The surface covered by this nanobody was a patchwork of helices, strands and loops, where arginines lay among hydrophobic side chains. It belonged to an Hsp70 family protein from Rhodobacterales, possibly a single domain of it. All structures and binding changes here came from computation, not measurement.

The target: MARQSRSLGIDFGTSNSAAGYLVDGQPRLVTMAPGQTTLPSTFFFDFETRRTLIGEGANRALIDGAEGRFMRALKRVLGTSLMHEPRQILNERTTFVAVIARFLAQIKAQAEAQAGAPFDHVLSGRPVVFHGVSDPREAQAQDDLRQCYLAAGFAHVDFMAEPEAAAIASPSVTAVNTSLKEWRACGNRARILSDTIDSR

The starting nanobody: EVQLVESGGGVVQPGGSLRLSCAASGSSLTILESAWYRQAPGKQRELVALITDNGKTGSADSVKGRFTISRVNAKDTVYLQMNSLRPEDTALYYCYMLIFSYFNAQDYWGQGTLVTVSS

Co-folded model of the target and the binder:
């Protein structure tokens, strides 16, 4: 029986997203589609069925001309006043917190289906696209993303420490691998979560 | 299509002042963030100052106390007030905006306006 962490690592990227978790202390990436460990950061809400599609499913719905709302690059809205302003978005009045939460909830569900177990903790990559530590929007963006994770059904939300040398060539996959490395480097947190799943 | 138009560049003596402006054209725009970047010959483009849609600002250490970014409410225009100019401020200055329209958030860049600080 493989030991699995209760934590899901997520990189919610502007163009692509990725997720992963630990099995016997080793990283395992979530398969988003056959042969793919990244997911386009796209969202489609079908007005008739009221279903939410993400990634390639969202892209297909757009191409097929389905009646609904297509959105992309929602990460770029984080930290702005648009996040909390009620608007007509999903053929109903809602906020971008709720929209992004639906996207993240589908990643959570796909990860749980693959792992065969629930994830109640998320370790999120810190967004590099928020212009570093001097950007006045960065703190608000992190708080907004925390709210999105909570609305997506995670009970606990942590952000990885910002590494000094986080130069990443393949942002979504590399950022998730960096998050998993931070889990191992922070030893105590990953060990505690692993012990909770396996020992308790 | 959204276009950014900069103006206000020119030649000025050290210690002088200039005010750059940048206007976004288009309908139904929501500007999420505005900024000024600069690029001196032989150097990489660098952030000078930014302003968020709720009015918070940030700036590079090299220009703090000398440059002020601002935005006029109800206008799609951002300004950079540049005081106490130095020869090392000579650069091509680019306007940047993050704009949400048609359910998409995209970055837009101006073509640049030249600032030359020389005696």
């Amino acid at each position: 029986m493989a030991r699995q962490s209760r934590s899901l690592g997520i990189d919610f990227g502007t163009s692509n997203s990725a997720a992963g978790y630990l099995v016997d202390g080793q990283p395992r990436l979530v398969t988003m589609a056959p042969g793919q460990t990244t997911l386009p950061s796209t969202f489609f809400f079908d007005f008739e069925t009221r279903r939410t599609l993400i990634g390639e499913g969202a892209n297909r719905a757009l191409i097929d001309g389905a009646e609904g709302r297509f959105m992309r690059a929602l990460k770029r809205v984080l930290g702005t006043s648009l996040m909390h302003e009620p608007r007509q978005i999903l053929n109903e009045r809602t906020t971008f917190v709720a929209v992004i939460a639906r996207f993240l909830a589908q990643i959570k569900a796909q990860a749980e289906a693959q792992a065969g177990a629930p994830f109640d903790h998320v370790l999120s990559g810190r967004p590099v696209v928020f212009h570093g530590v001097s950007d006045p929007r960065e703190a608000q963006a992190q708080d907004d993303l925390r709210q999105c994770y909570l609305a997506a059904g995670f009970a606990h939300v942590d952000f990885m420490a910002e590494p000094e040398a986080a130069a990443i060539a393949s942002p979504s996959v590399t950022a998730v691998n960096t998050s998993l490395k931070e889990w191992r480097a922070c030893g105590n947190r990953a060990r505690i979560l692993s012990d909770t799943i396996d020992s308790r | 299509e959204v276009q950014l138009v900069e103006s206000g560049g020119g030649v000025v003596q050290p210690g002088g002042s200039l005010r750059l402006s940048c206007a976004a054209s288009g309908s139904s725009l929501t500007i999420l963030e505005s900024a000024w970047y600069r690029q001196a010959p032989g150097k990489q483009r660098e952030l000078v100052a930014l302003i968020t849609d709720n009015g918070k600002t940030g700036s590079a250490d090299s220009v703090k106390g000398r440059f002020t970014i601002s935005r006029v409410n109800a206008k799609d225009t951002v300004y950079l007030q540049m005081n106490s100019l130095r020869p090392e401020d000579t650069a091509l200055y680019y306007c940047y905006m993050l704009i949400f329209s048609y359910f998409n958030a995209q970055d837009y860049w101006g073509q640049g306006t030249l600032v030359t600080v020389s005696s």

Numbering ran sequentially along each chain, without an antibody scheme, and every swap was in the binder. Its three binding loops divided the surface: CDR1 and CDR2 met the target around Thr80 to Leu82 and Asp135 to Arg137, while CDR3 reached the Arg76 helix and nearby strands. The starting design was the first running best.

With L32F+L98I, predicted binding was far worse than that of the running best. In CDR1, Leu32 had rested against target Thr80 and Leu82, where a phenyl ring may have been too bulky. In CDR3, Leu98 had only grazed target Arg76 and Arg137. The variant could not be placed reliably, so its contacts were unknown.

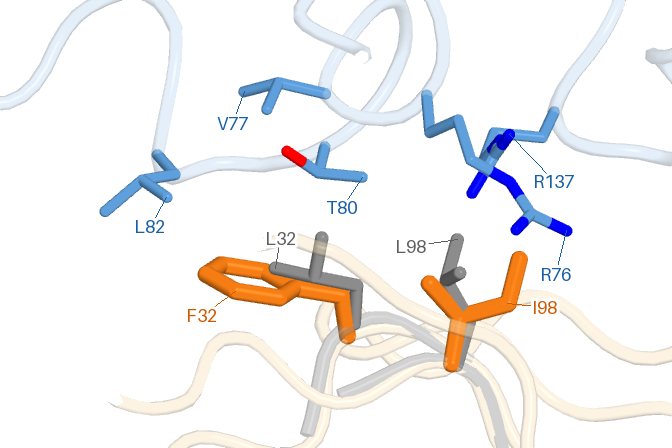
L32F+L98I is overlaid on the earlier pose near target Arg76, Thr80 and Leu82, with old side chains gray, new ones orange and target residues blue. Throughout, dashed lines are the polar contacts of just the one model drawn; the description keeps to bonds found in a majority of the models.

The F103Y+D107P variant lost predicted affinity. In CDR3, Phe103 had lain against target Arg69, Met71 and Ile89, and Asp107 had formed a salt bridge with target Arg76. Tyrosine added a hydroxyl to a greasy contact and proline removed the charge, though no dependable pose emerged to show which mattered.

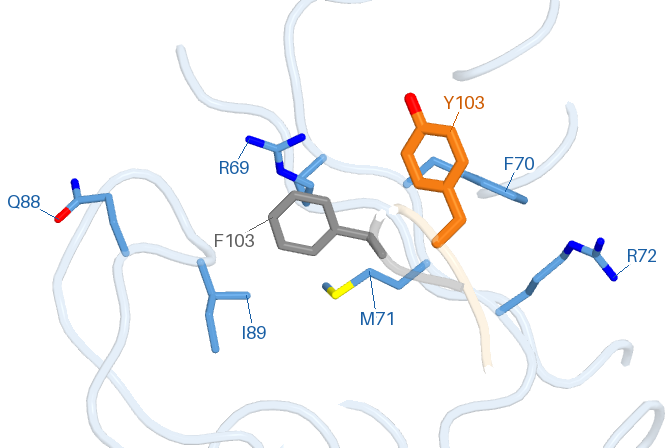
F103Y is overlaid on the earlier pose beside target Arg69, Met71 and Ile89.

F103R+D107E was a large predicted setback, with no trustworthy placement. Arginine at 103 would have brought positive charge toward target Arg69, a likely repulsion. Glutamate kept the charge that suited target Arg76, but on a longer arm.

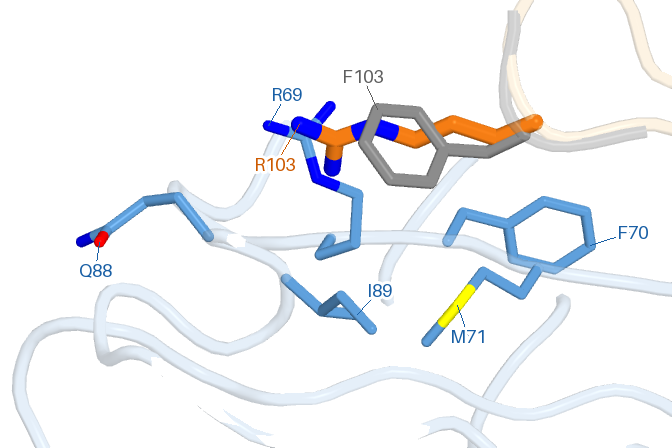
F103R is overlaid on the earlier pose near target Arg69, Met71 and Ile89.

For the candidate L98K+D107E, computed binding fell far below the running best, and the pose was unresolved. Lysine would have put a positive charge near target Arg76 and Arg137, a plausible liability, although the lengthened acid at 107 could also have contributed.

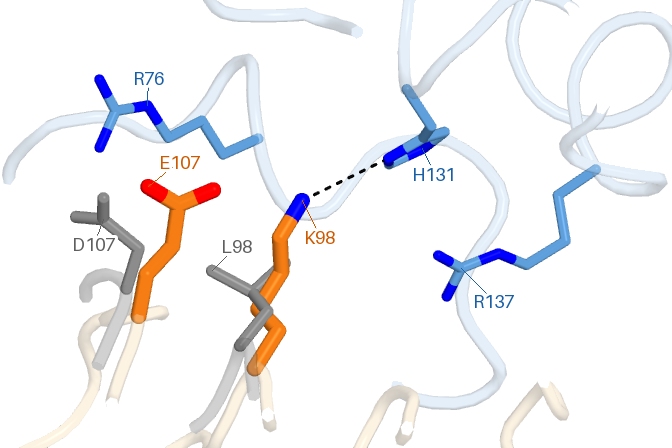
L98K+D107E is shown with target Arg76, His131 and Arg137.

The E33D+D53Y+F103V variant lost much of its predicted affinity and had no reliable pose. Glu33 in CDR1 had formed a salt bridge with target Arg137, despite the like charge of target Asp135 nearby. Asp53 in CDR2 had touched target Thr80 and hydrogen-bonded to both the backbone and side chain of Ser81. A shorter acid, a bulky ring and a smaller hydrophobe at 103 thus put three contact sites at risk together.

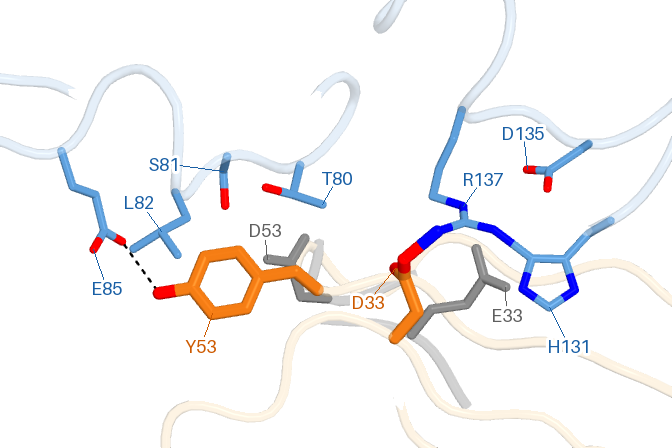
D53Y and E33D appear with target Thr80, Ser81, Asp135 and Arg137.

D53S+F103W amounted to a large predicted setback. Serine may have been unable to reproduce both of aspartate's bonds to target Ser81, while tryptophan enlarged the ring facing target Met71 and Ile89. Without a credible pose, neither swap could be singled out.

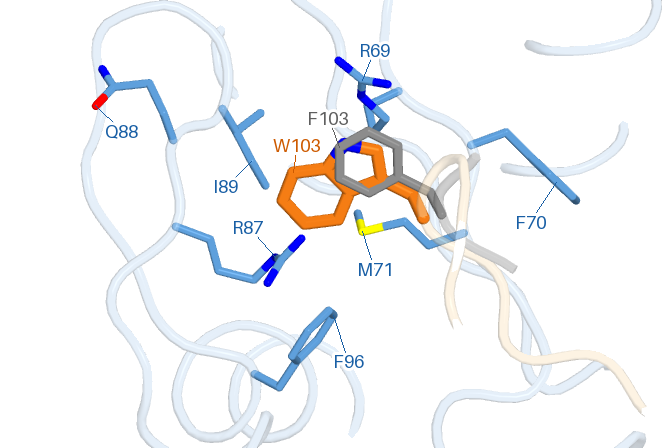
F103W is shown among target Arg69, Met71, Arg87, Ile89 and Phe96.

After L98S+D107F, modelled binding was much weaker than that of the running best, and placement was uncertain. Serine offered less nonpolar surface than leucine, and phenylalanine could not sustain the salt bridge to target Arg76.

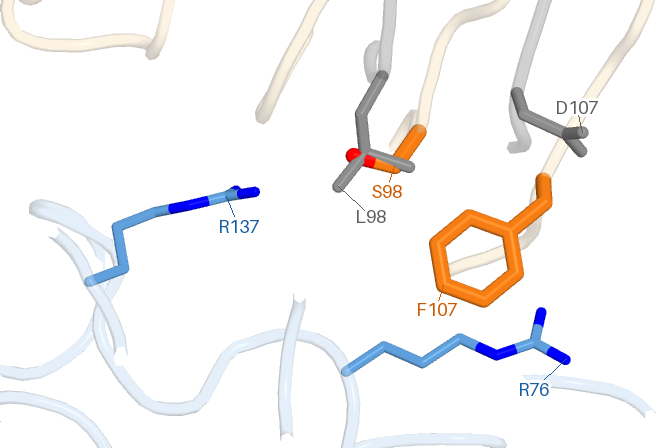
L98S+D107F is shown beside target Arg76 and Arg137.

The K56Y+F100V+D107W variant suffered a steep drop in predicted affinity, leaving no convincing pose. Lys56 in CDR2 had leaned on target Pro136, and Phe100 in CDR3 had covered target Val77, Leu82 and Phe96. Valine probably underfilled that hydrophobic patch, and tryptophan removed the charge opposite target Arg76.

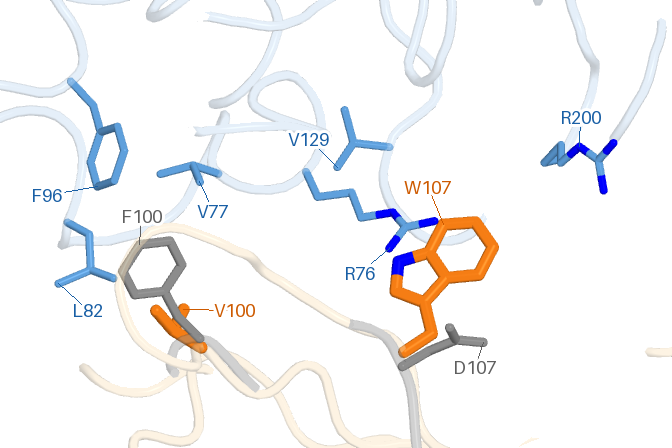
F100V and D107W appear with target Arg76, Val77, Leu82 and Phe96.

T57D+L98T was computed to be a large setback, and its pose was undetermined. Thr57 in CDR2 had only brushed target Pro136, and Leu98 had made similarly faint contacts, so the interface explained little. Leucine may have helped to support the shape of CDR3.

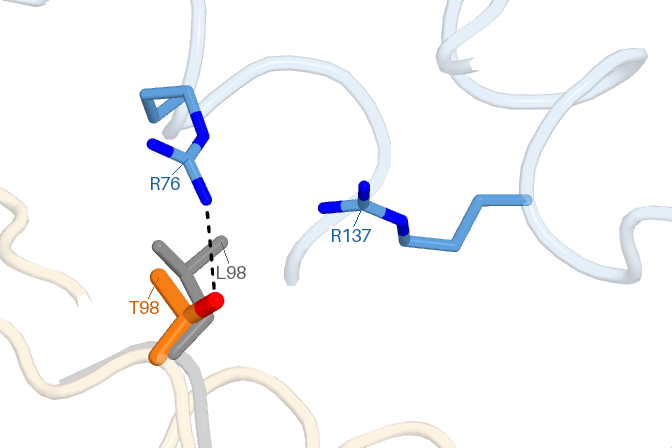
L98T is shown near target Arg76 and Arg137.

With T30R+F103W, predicted binding was better than that of the running best. Thr30 in CDR1 had made no lasting contact, whereas arginine hydrogen-bonded to target Ser81 and formed a salt bridge with Glu85. Trp103 kept target Arg69, Met71 and Ile89 and spread its broader ring to Arg87 and Phe96, although binder Phe100 lost target Val77. Either swap could have driven the gain, but tryptophan was evidently acceptable here, casting suspicion on D53S in the earlier pairing. Both swaps were carried forward.

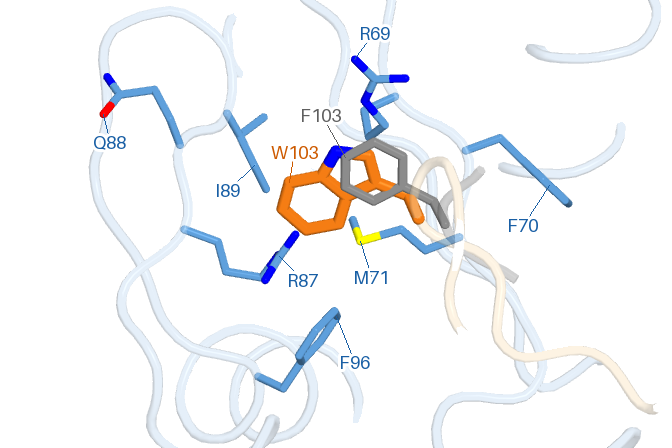
F103W is drawn against target Arg69, Met71, Arg87, Ile89 and Phe96.

The D53E+F100Y variant lost predicted affinity. Tyr100 kept phenylalanine's contacts with target Leu82, Arg87 and Phe96 and added a hydrogen bond to Arg87. Glu53 still bonded to target Ser81, but gave up its backbone and the contact with Thr80. The lost grip at 53 may have outweighed the new bond, though smaller shifts elsewhere blurred the comparison.

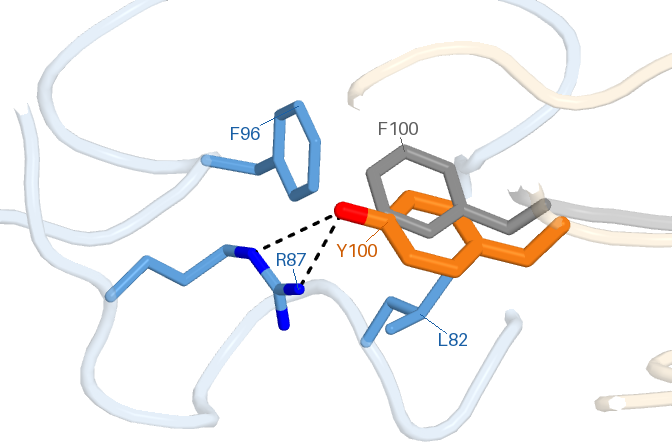
F100Y is shown with target Leu82, Arg87 and Phe96.

L98I+W103L came out as a large predicted setback. Leu98 by now rested against target Arg76, which isoleucine merely skimmed. Leu103 retained target Arg69 and Met71 but lost Arg87, Ile89 and Phe96, suggesting that it was too small to span the site.

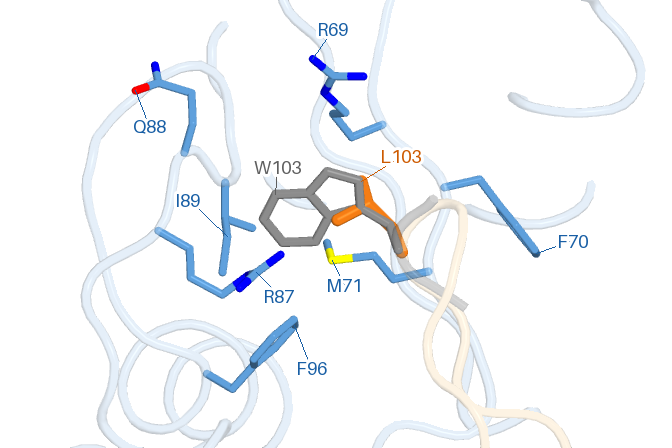
W103L is shown among target Arg69, Met71, Arg87, Ile89 and Phe96.

After Y96W+L98E+W103L, binding was expected to be far worse than that of the running best. Binder Tyr96, at the base of CDR3, had been in marginal contact with target Arg76. Glutamate at 98 might have paired with that arginine, but any benefit failed to offset a combination that again removed the large ring at 103. No reliable pose was found.

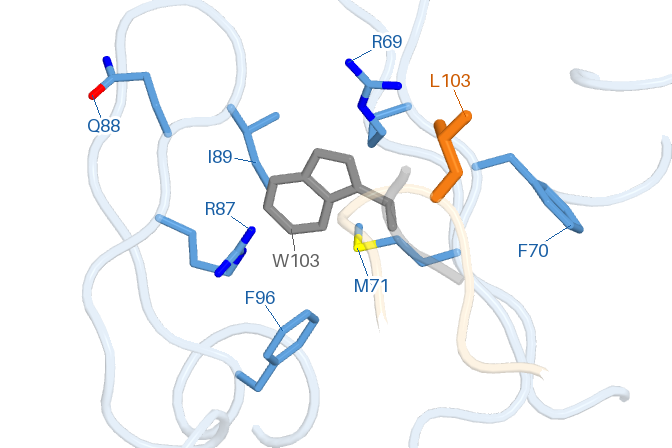
W103L is overlaid on the earlier pose near target Met71, Arg87, Ile89 and Phe96.

The D53Y+N104V variant lost predicted affinity heavily and could not be positioned with confidence. Asn104 in CDR3 had by then only a glancing contact with target Arg72. Tyrosine displaced the aspartate that bonded twice to target Ser81, making it the likelier cause.

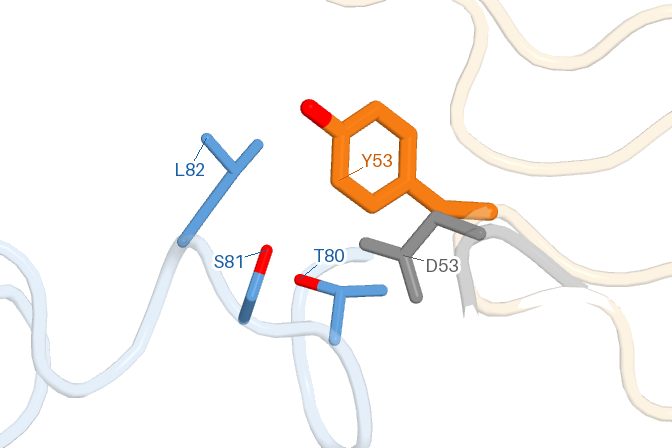
D53Y is shown beside target Thr80, Ser81 and Leu82.

D53N+F100L was a large setback in the predictions. Asparagine, similar in size to aspartate but neutral, kept one bond to target Ser81 and lost the backbone bond and Thr80. Leu100 held target Leu82 and Phe96 but not Arg87. Binder Arg30 also let go of target Ser81, and binder Trp103 left target Ile89 for Thr94 and Val99, suggesting a wider rearrangement.

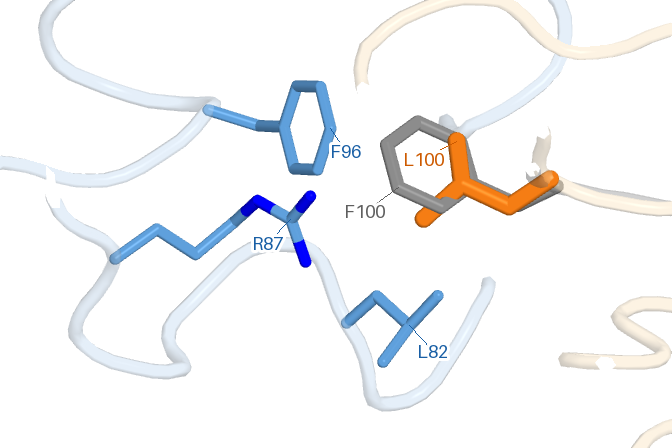
F100L is shown with target Leu82, Arg87 and Phe96.

With S101R+A105P, both in CDR3, computed binding surpassed the running best. Neither serine nor arginine at 101 made a steady contact. Ala105 had only lightly touched target Ala73, Arg76 and Val77, whereas proline settled against all three, and binder Asn104 gained a hydrogen bond to the backbone of target Arg72. Proline plausibly filled space and stiffened the loop, though it was not tested alone. Both swaps were kept.

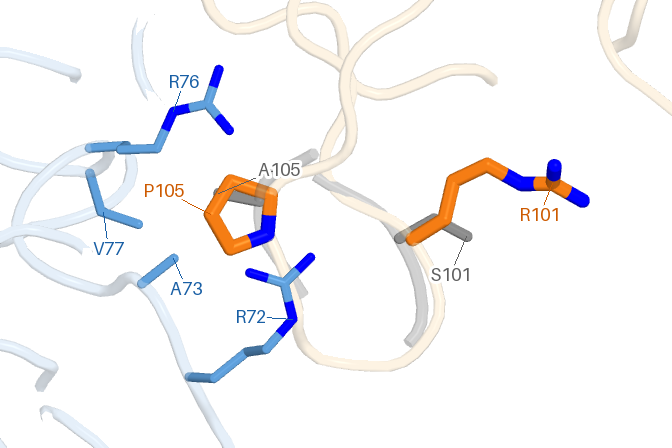
A105P and S101R appear with target Arg72, Ala73, Arg76 and Val77.

The S28N+N54T+N104V variant gained predicted affinity and became the running best. Position 28 in CDR1 stayed clear of the target, and Thr54 in CDR2 made a faint new contact with target Ser81. Val104 still lay against target Arg72 but lost asparagine's backbone bond, while binder Leu50 gained contact with target Asp135. These contacts did not clearly explain the gain. Valine's acceptability here did, however, point toward D53Y in their earlier pairing.

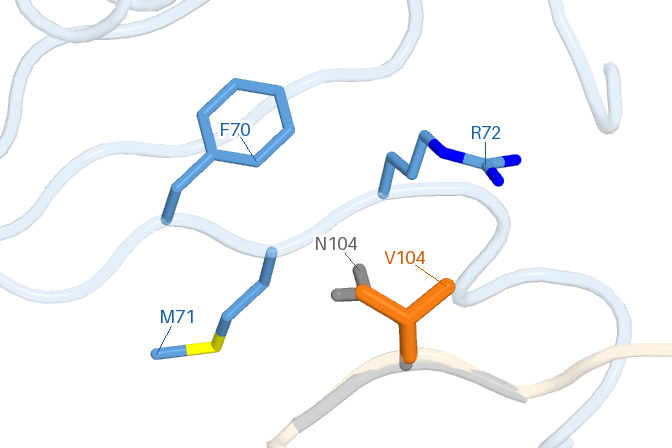
N104V is shown beside target Phe70, Met71 and Arg72.

The best design overall carried S28N+T30R+N54T+S101R+F103W+N104V+A105P. It was predicted to bind far better than the starting nanobody, with a confidently modelled interface.

Its sequence: EVQLVESGGGVVQPGGSLRLSCAASGSNLRILESAWYRQAPGKQRELVALITDTGKTGSADSVKGRFTISRVNAKDTVYLQMNSLRPEDTALYYCYMLIFRYWVPQDYWGQGTLVTVSS

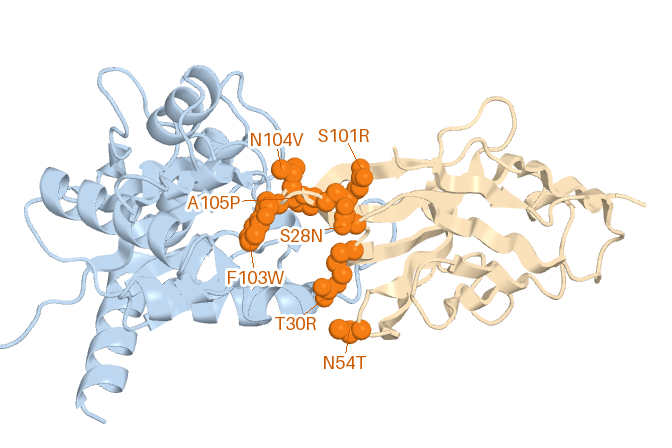
The final complex has the target in pale blue, the binder in pale orange and the changed side chains as orange spheres.

Because swaps always came in groups, the lessons for single positions remained inferences. The predictions favored aromatic bulk in CDR3: tryptophan at binder 103 across target Arg69, Met71, Arg87, Ile89 and Phe96, and phenylalanine at 100 against target Leu82 and Phe96. Around target Arg76, they favored leucine at binder 98, proline at 105 and aspartate at 107, with Tyr96 supplying a hydrogen bond.

Beside target Ser81, they favored a short acid, binder Asp53, joined by Arg30 reaching to target Glu85 and Leu32 against target Thr80 and Leu82. Binder Glu33 paired with target Arg137, while binder Leu50, Thr52 and Lys56 covered target Pro136.

The changes to avoid were shrinking the side chains at 100 or 103, placing positive charge at 98 or 103, and replacing Asp53, Leu98 or Asp107. Every candidate that altered one of those three residues, even conservatively, was predicted to bind worse.